# Mutating an antibody Fv against a cupredoxin-like protein

The target, a cupredoxin-like protein from Gammaproteobacteria: MSTRMIRIFAFAAACVAVAAQADELPAYKLTVTDAGFEPSTLEVTAGQRFRLDVTNASKAPIEFESKPLKKEKIIAAGASTTLEFQALKPGGYKFVNEFRETEKAGQGEIVAH

The starting antibody Fv: VH: QVQLVQSGAEVKKPGSSVKVSCKASGGTSSLYALSWVRQAPGQGLEWMGSIDLDRDTINYAQKFQGRVTITADESTSTAYMELSSLRSEDTAVYYCARIRHKSFSHWGQGTLVTVSS VL: DIQMTQSPSSVSASVGDRVTITCRASQGDDGVVNWYQQKPGKAPKLLIYAWVLLQSGVPSRFSGSGSGTDFTLTISSLQPEDFATYYCQQDDDTYTFGQGTKVEIK

In silico complex, binder last:
Amino acid sequence: MSTRMIRIFAFAAACVAVAAQADELPAYKLTVTDAGFEPSTLEVTAGQRFRLDVTNASKAPIEFESKPLKKEKIIAAGASTTLEFQALKPGGYKFVNEFRETEKAGQGEIVAH
Amino acid sequence: QVQLVQSGAEVKKPGSSVKVSCKASGGTSSLYALSWVRQAPGQGLEWMGSIDLDRDTINYAQKFQGRVTITADESTSTAYMELSSLRSEDTAVYYCARIRHKSFSHWGQGTLVTVSS
Amino acid sequence: DIQMTQSPSSVSASVGDRVTITCRASQGDDGVVNWYQQKPGKAPKLLIYAWVLLQSGVPSRFSGSGSGTDFTLTISSLQPEDFATYYCQQDDDTYTFGQGTKVEIK
């Protein structure tokens, strides 16, 4: 009776090399247009710190504000910024464009799972 | 509409402390965010520090770090600024201002503090 | 800490003139720039916030512009009530005022 015991170790080395390249916090993108936030619901991984790259592609300044996340940033028309967040517990975390807070277009949410 | 009413003028001796109050009233006028700014005679505006009760933050200008203490009493809608170890160059009008949209949208009437021997 | 340098320190102009006040930040960042008017013996008054937005009740002859390190307040047609000192301010976690520009009417 013959026994099969051959394994290829090349896959393990490739996995290690890929892992060594991921030293930045995960980054999510949020774009603001005159129509509102894109996406209006942003899904992130719970329990992990992250970055949010916000681009204001609208014609006016916007004020990104999240009271539950204690974040506030005013972003000029056409400008971009990066916001850093601590690890979130699972749940929903509302944010708004405070210059349009009564409009649906000014509403958004980060959902952590 | 928001109104900010400050305590009256004070005359202080060098080495003492002063505590200026700022009471918010009218509109949706909770003490969520206030700033303190001073102006020496004939001089420009100088930011001293701010308090944001929603974000639980207090920031001080580096020049005043260690001499200024900003506090608030939410039950009376009143903020306070205390400046210690007073010197003659601390003679100024002291303003409180409401912070909204990272700007000072409403200002108190000012409190003259005179430091002289 | 950011420094804000205003120019000119004073300007003498006639009613109807266009007046331009400039403010330069010591470093380029994404901090908000605001503009205030102060008349003698009065508290400052917010004119422009978020670089370009006109505060409620402020006449439309006032406008803000600029980006990067260079920012401008413009009074399109100077009125007698515009005699005052003007301050720029930048917010970047702390608040920094420029040294002021006195506008005098000839």

Binder residues are marked VH or VL and numbered sequentially along each chain; unmarked residues are the target's. All structures and binding outcomes here were computed, and none was measured.

The site spanned several strands and loops. Its charged part, including Glu65, Lys67, Lys70 and Glu72, faced CDR-H2. A more hydrophobic part, made of Pro61, Ile74, Ala76 and Phe99, lay against CDR-L2. CDR-H3 reached between them, while CDR-L1 met Lys73, Ile74 and Thr81. Each variant was built on, and compared with, the best design so far.

## Leucine in place of VH Lys102

For this mutation, the model expected binding to hold. The CDR-H3 lysine had rested against Glu72 and Ile74, and leucine kept only Ile74. The positive charge therefore seemed dispensable. The starting design was retained.

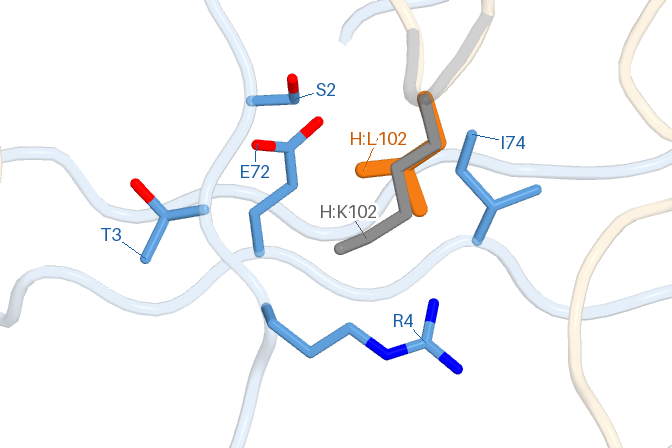
Leucine in place of VH Lys102 with Glu72 and Ile74, the old binder overlaid on the new pose (old side chain gray, new orange, target residues blue). Each close-up shows one of several predicted models, with close polar atoms joined by dashes; the discussion ignores those that don't recur across predictions.

## Leucine in place of VH Lys102, asparagine in place of VL Asp30

With this pair, predicted affinity worsened. Leucine touched Glu72 and Ile74. In CDR-L1, the aspartate had formed a salt bridge with Lys73 and a hydrogen bond to Thr81, whereas asparagine made no lasting contact. Since leucine alone had been neutral, asparagine was the likely cause.

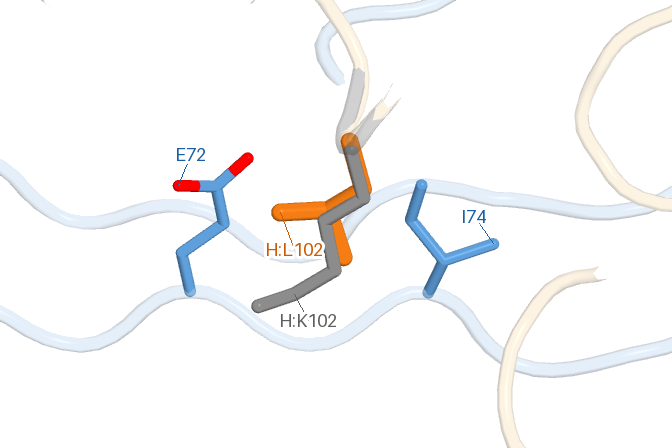
Leucine in place of VH Lys102 with Glu72 and Ile74, the old binder overlaid on the new pose.

## Arginine in place of VH His101

Upon this mutation, the complex was predicted to form less readily. The CDR-H3 histidine had hydrogen-bonded to Glu63 and nestled against Glu63, Glu98 and Phe99. Arginine kept Phe99 and made a salt bridge with Glu98, but left Glu63, and VH Lys102 lost Glu72. The compact ring apparently fitted better than a long, flexible cation.

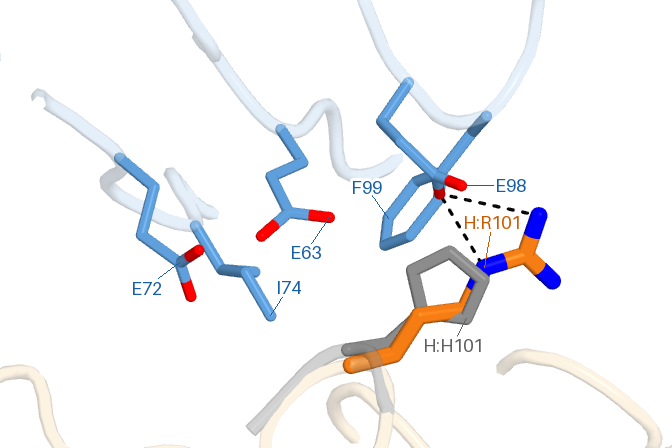
Arginine in place of VH His101, with Glu63, Glu98 and Phe99.

## Phenylalanine in place of VH Arg55

Modelled binding with phenylalanine improved. The CDR-H2 arginine had formed salt bridges with Glu65 and Glu72 and leaned on Lys70. Phenylalanine gave up those bridges and lay across Lys67, Lys70, Lys71 and Glu72. Charged side chains have hydrocarbon stems, and covering these probably counted for more than exposed ion pairs. This variant became the best design so far.

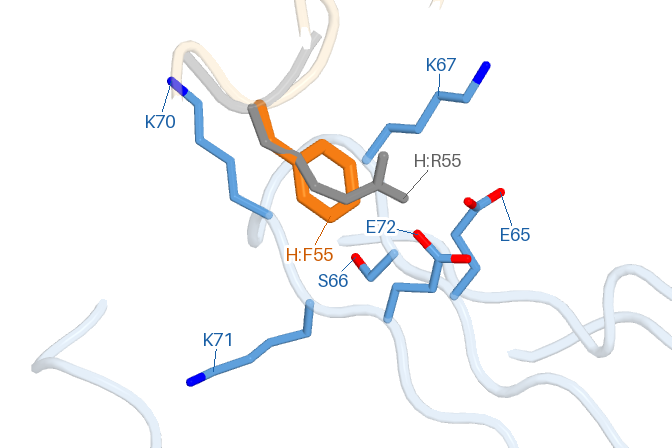
Phenylalanine in place of VH Arg55, with Glu65, Lys67, Lys70, Lys71 and Glu72.

## Asparagine in place of VL Asp30, histidine in place of VL Asp91

These mutations seemed to hurt predicted binding. Asparagine again lost Lys73 and Thr81, while neither residue at VL 91, in CDR-L3, engaged the target consistently. A new salt bridge between VH Lys102 and Glu72 did not compensate. The result fitted the earlier suspicion about asparagine, although histidine may have contributed.

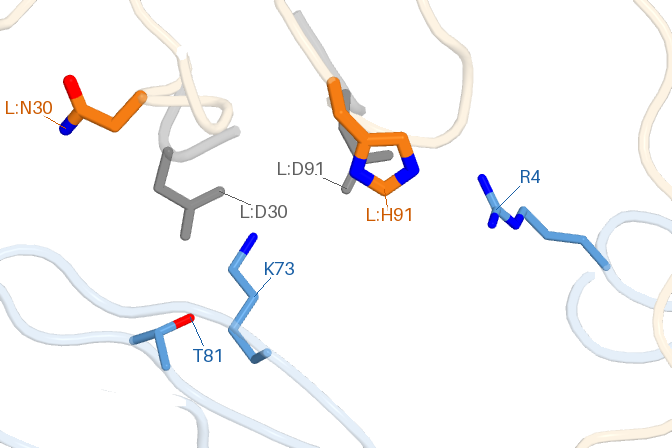
Asparagine in place of VL Asp30 and histidine in place of VL Asp91, with Lys73 and Thr81.

## Tyrosine in place of VH Ala33, leucine in place of VH Lys102

For this pair, the model expected binding to fall. The CDR-H1 alanine had made no regular contact, and tyrosine only grazed Glu72. Leucine kept Glu72 and Ile74, but the Fv moved on the target. As leucine had been tolerated in the starting design, the bulky tyrosine was the likelier culprit.

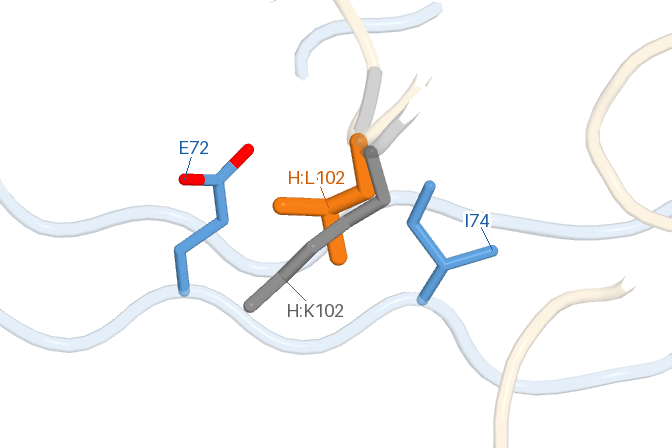
Leucine in place of VH Lys102, with Glu72 and Ile74.

## Glutamine in place of VH Asp56, tyrosine in place of VH Arg100

Here predicted affinity worsened sharply. Glutamine reduced a CDR-H2 salt bridge with Lys70 to a glancing touch. In CDR-H3, arginine had brushed Glu98, and tyrosine brushed Glu101 instead. VH Lys102 gained a salt bridge with Glu72. These modest changes did not readily explain so large a drop, and neither mutation was tested alone.

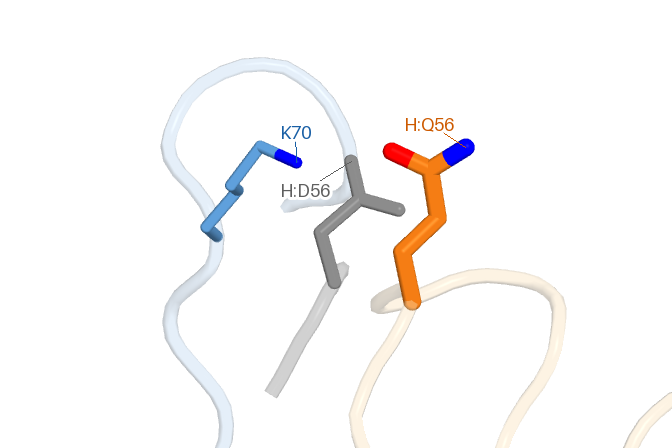
Glutamine in place of VH Asp56, with Lys70.

## Proline in place of VH Lys102, leucine in place of VL Ala50

Upon these mutations, the complex was predicted to form far less readily. The lysine had touched Glu72 and Ile74, and the CDR-L2 alanine Pro61. The variant could not be placed reliably, so its contacts were unknown. Proline may have distorted CDR-H3, or leucine may have crowded Pro61.

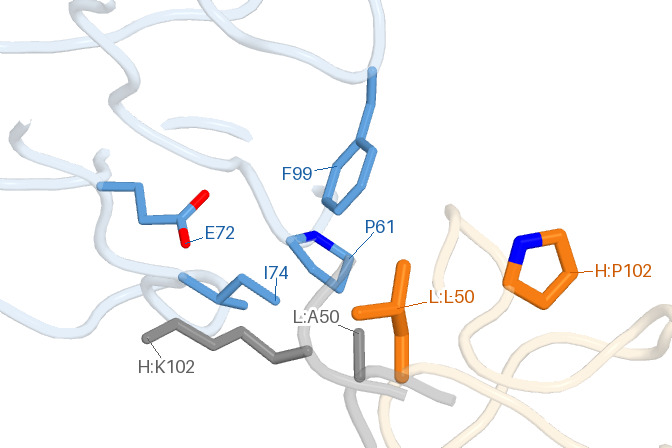
Proline in place of VH Lys102 and leucine in place of VL Ala50, with Pro61, Glu72, Ile74 and Phe99.

## Valine in place of VL Ala50, isoleucine in place of VL Val52

Modelled binding with this pair worsened. Both CDR-L2 positions kept Pro61, valine added Ile74 and Phe99, and VH Lys102 formed a salt bridge with Glu72. However, VL Tyr49 lost Phe99 and VL Asp30 lost its hydrogen bond to Thr81. Extra bulk in a close-fitting loop may have displaced its neighbors.

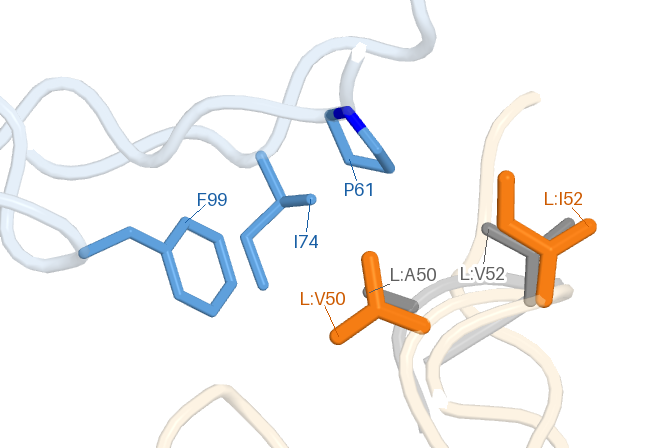
Valine in place of VL Ala50 and isoleucine in place of VL Val52, with Pro61, Ile74 and Phe99.

## Glutamine in place of VH Lys102, threonine in place of VL Trp51

Together, these seemed not to matter for predicted binding. The CDR-L2 tryptophan had covered Pro61, Ile74, Ile75 and Ala76, all of which threonine lost. Glutamine kept the lysine's contacts and added a hydrogen bond to the Ile74 backbone. The Fv also settled differently, bringing VL Ala50 against Ile74. Gains may have offset losses, and neither mutation was kept.

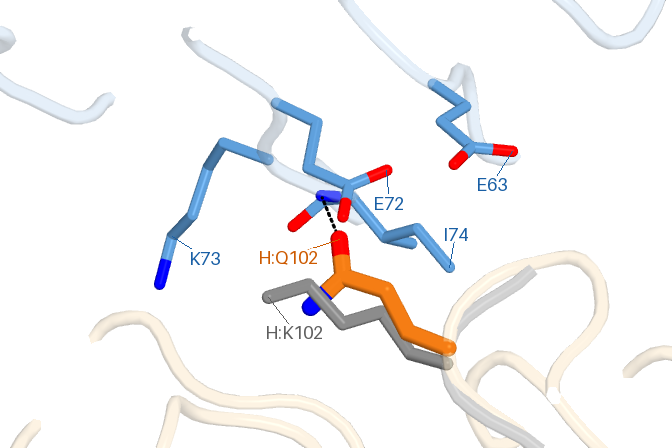
Glutamine in place of VH Lys102, with Glu72 and Ile74.

## Glutamate in place of VL Asp30, tyrosine in place of VL Trp51

For this pair, the model expected binding to rise. Glutamate lost the aspartate's salt bridge and hydrogen bond but still rested on Thr81. Tyrosine gave up Ile74 and Ile75, kept Pro61 and Ala76, and hydrogen-bonded to the Ala77 backbone. Elsewhere, VH His101 gained packing with Glu63, VL Ala50 with Phe99 and VL Asp91 with Ile74, while VH Asp56 lost its bridge to Lys70.

A smaller ring with a polar tip may have let the interface close more snugly, though neither mutation could be credited alone. Both joined VH Phe55 in the best design so far.

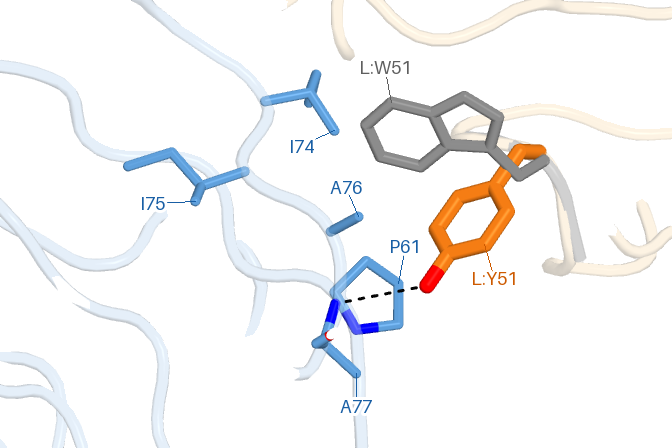
Tyrosine in place of VL Trp51, with Pro61, Ile74, Ile75, Ala76 and Ala77.

## Methionine in place of VL Leu53

With methionine, predicted affinity was maintained. The CDR-L2 leucine had touched Pro61 and Phe99. Methionine kept only Pro61, and VH His101 lost its packing with Glu63. The position apparently tolerated another hydrophobic shape, but leucine stayed.

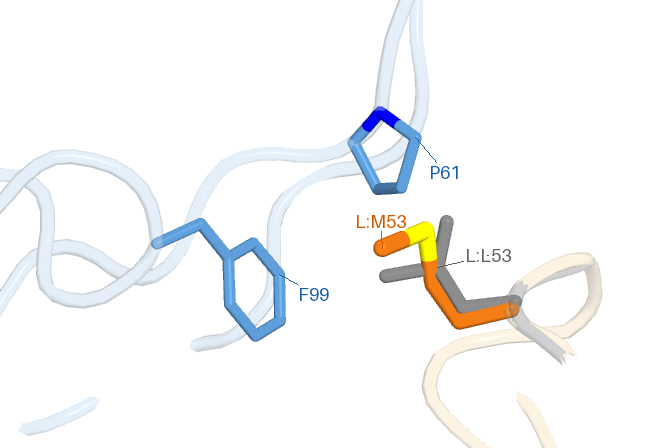
Methionine in place of VL Leu53, with Pro61 and Phe99.

## Proline in place of VH Lys102, glutamate in place of VL Tyr51

Upon these mutations, the modelled complex formed far less readily. Proline left Glu72 and Ile74 and only skimmed Glu98. Glutamate lost Ala76 and Ala77 and scarcely reached Pro61. The Fv moved, separating VH His101 from Glu63 and VH Phe55 from Lys67, and new polar contacts with Lys70 and Glu65 did not compensate. Proline had now featured in two large drops, although a charge beside a nonpolar patch was also suspect.

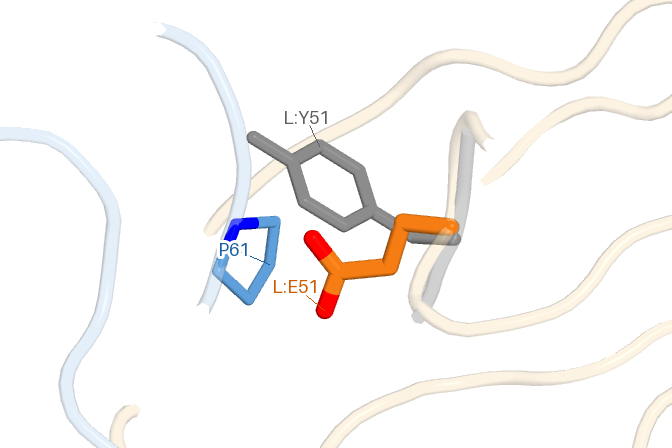
Glutamate in place of VL Tyr51 with Pro61, the old binder overlaid on the new pose.

## Aspartate in place of VH Tyr32

Predicted binding with aspartate held. The CDR-H1 tyrosine had only brushed Glu65, and aspartate made no persistent contact. This peripheral position seemed to contribute little, and the mutation was not kept.

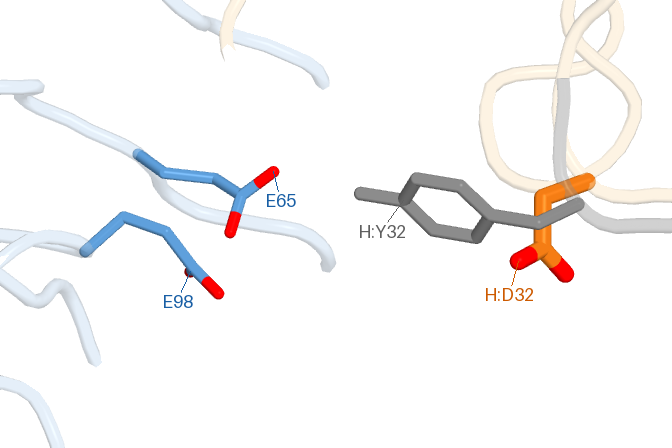
Aspartate in place of VH Tyr32, with Glu65 and Glu98.

## Serine in place of VL Val32, threonine in place of VL Tyr51

This pair seemed to hurt modelled binding. Serine in CDR-L1 still touched Ile74, as valine had, but threonine lost Pro61, Ala76 and Ala77. Packing of VH His101 with Glu63 and of VL Asp91 with Ile74 also disappeared. Threonine had been tolerated alongside VH Gln102, so the drop may have reflected the absence of that compensation, or serine's poorer match to Ile74.

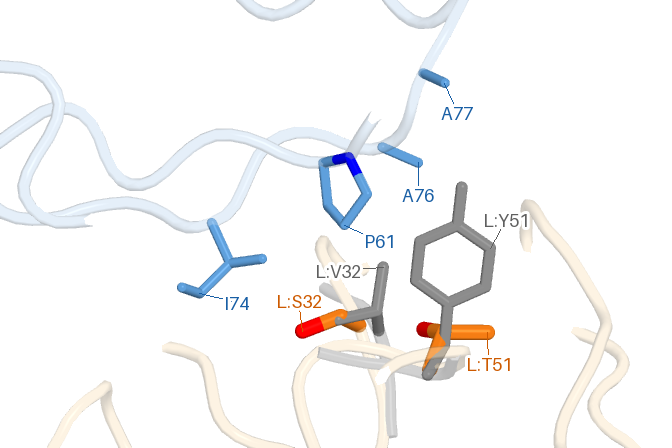
Serine in place of VL Val32 and threonine in place of VL Tyr51, with Pro61, Ile74, Ala76 and Ala77.

## Methionine in place of VH Phe55, phenylalanine in place of VL Tyr49

For these mutations, the model expected binding to hold. Methionine kept Lys67, Lys70, Glu72 and a backbone hydrogen bond to Lys70, exchanging Lys71 for Glu65. At VL 49, in the framework, phenylalanine met Phe99 as tyrosine had. VH His101 lost its packing with Glu63. Neither the ring at VH 55 nor the hydroxyl at VL 49 appeared essential, and neither mutation was kept.

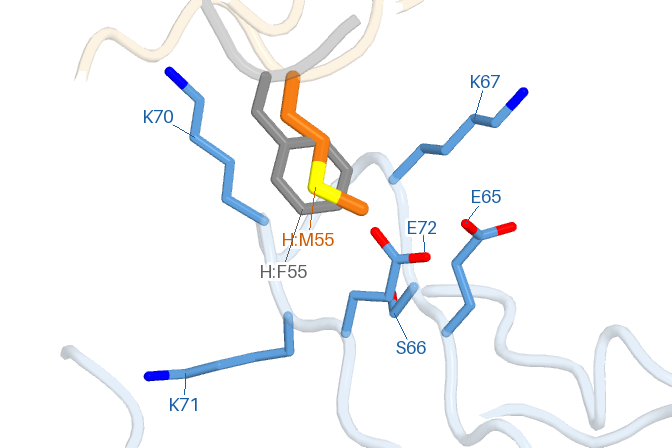
Methionine in place of VH Phe55, with Glu65, Lys67, Lys70, Lys71 and Glu72.

## The resulting design and what the predictions favored

The best design overall carried phenylalanine in place of VH Arg55, glutamate in place of VL Asp30 and tyrosine in place of VL Trp51. It was predicted to bind far better than the start, with a confidently modelled interface.

Its sequence: VH: QVQLVQSGAEVKKPGSSVKVSCKASGGTSSLYALSWVRQAPGQGLEWMGSIDLDFDTINYAQKFQGRVTITADESTSTAYMELSSLRSEDTAVYYCARIRHKSFSHWGQGTLVTVSS VL: DIQMTQSPSSVSASVGDRVTITCRASQGDEGVVNWYQQKPGKAPKLLIYAYVLLQSGVPSRFSGSGSGTDFTLTISSLQPEDFATYYCQQDDDTYTFGQGTKVEIK

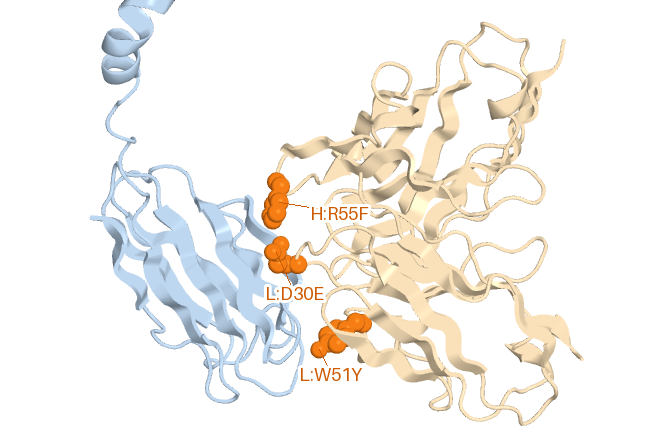
The whole final complex, target pale blue and binder pale orange, with side chains that differ from the start as orange spheres.

Over the charged stretch from Lys67 to Glu72, the predictions favored a large nonpolar residue at VH 55, phenylalanine or methionine, beside the salt bridge from VH Asp54 to Lys67. They preferred histidine to arginine at VH 101, facing Glu63, Glu98 and Phe99. VH 102, against Ile74, accepted lysine, leucine or glutamine.

Around Pro61 and Phe99, they favored an aromatic ring at VL 49, small residues at VL 50 and 52, and leucine or methionine at VL 53. Tyrosine at VL 51, reaching the Ala77 backbone, did best together with glutamate at VL 30, against Thr81.

Changes to avoid, all inferred from paired mutations, were proline at VH 102, asparagine at VL 30, glutamate at VL 51, added bulk at VH 33 or VL 50 and 52, and the joint replacement of VH Asp56 and Arg100. Overall, the predictions favored close packing and well-placed hydrogen bonds over additional salt bridges.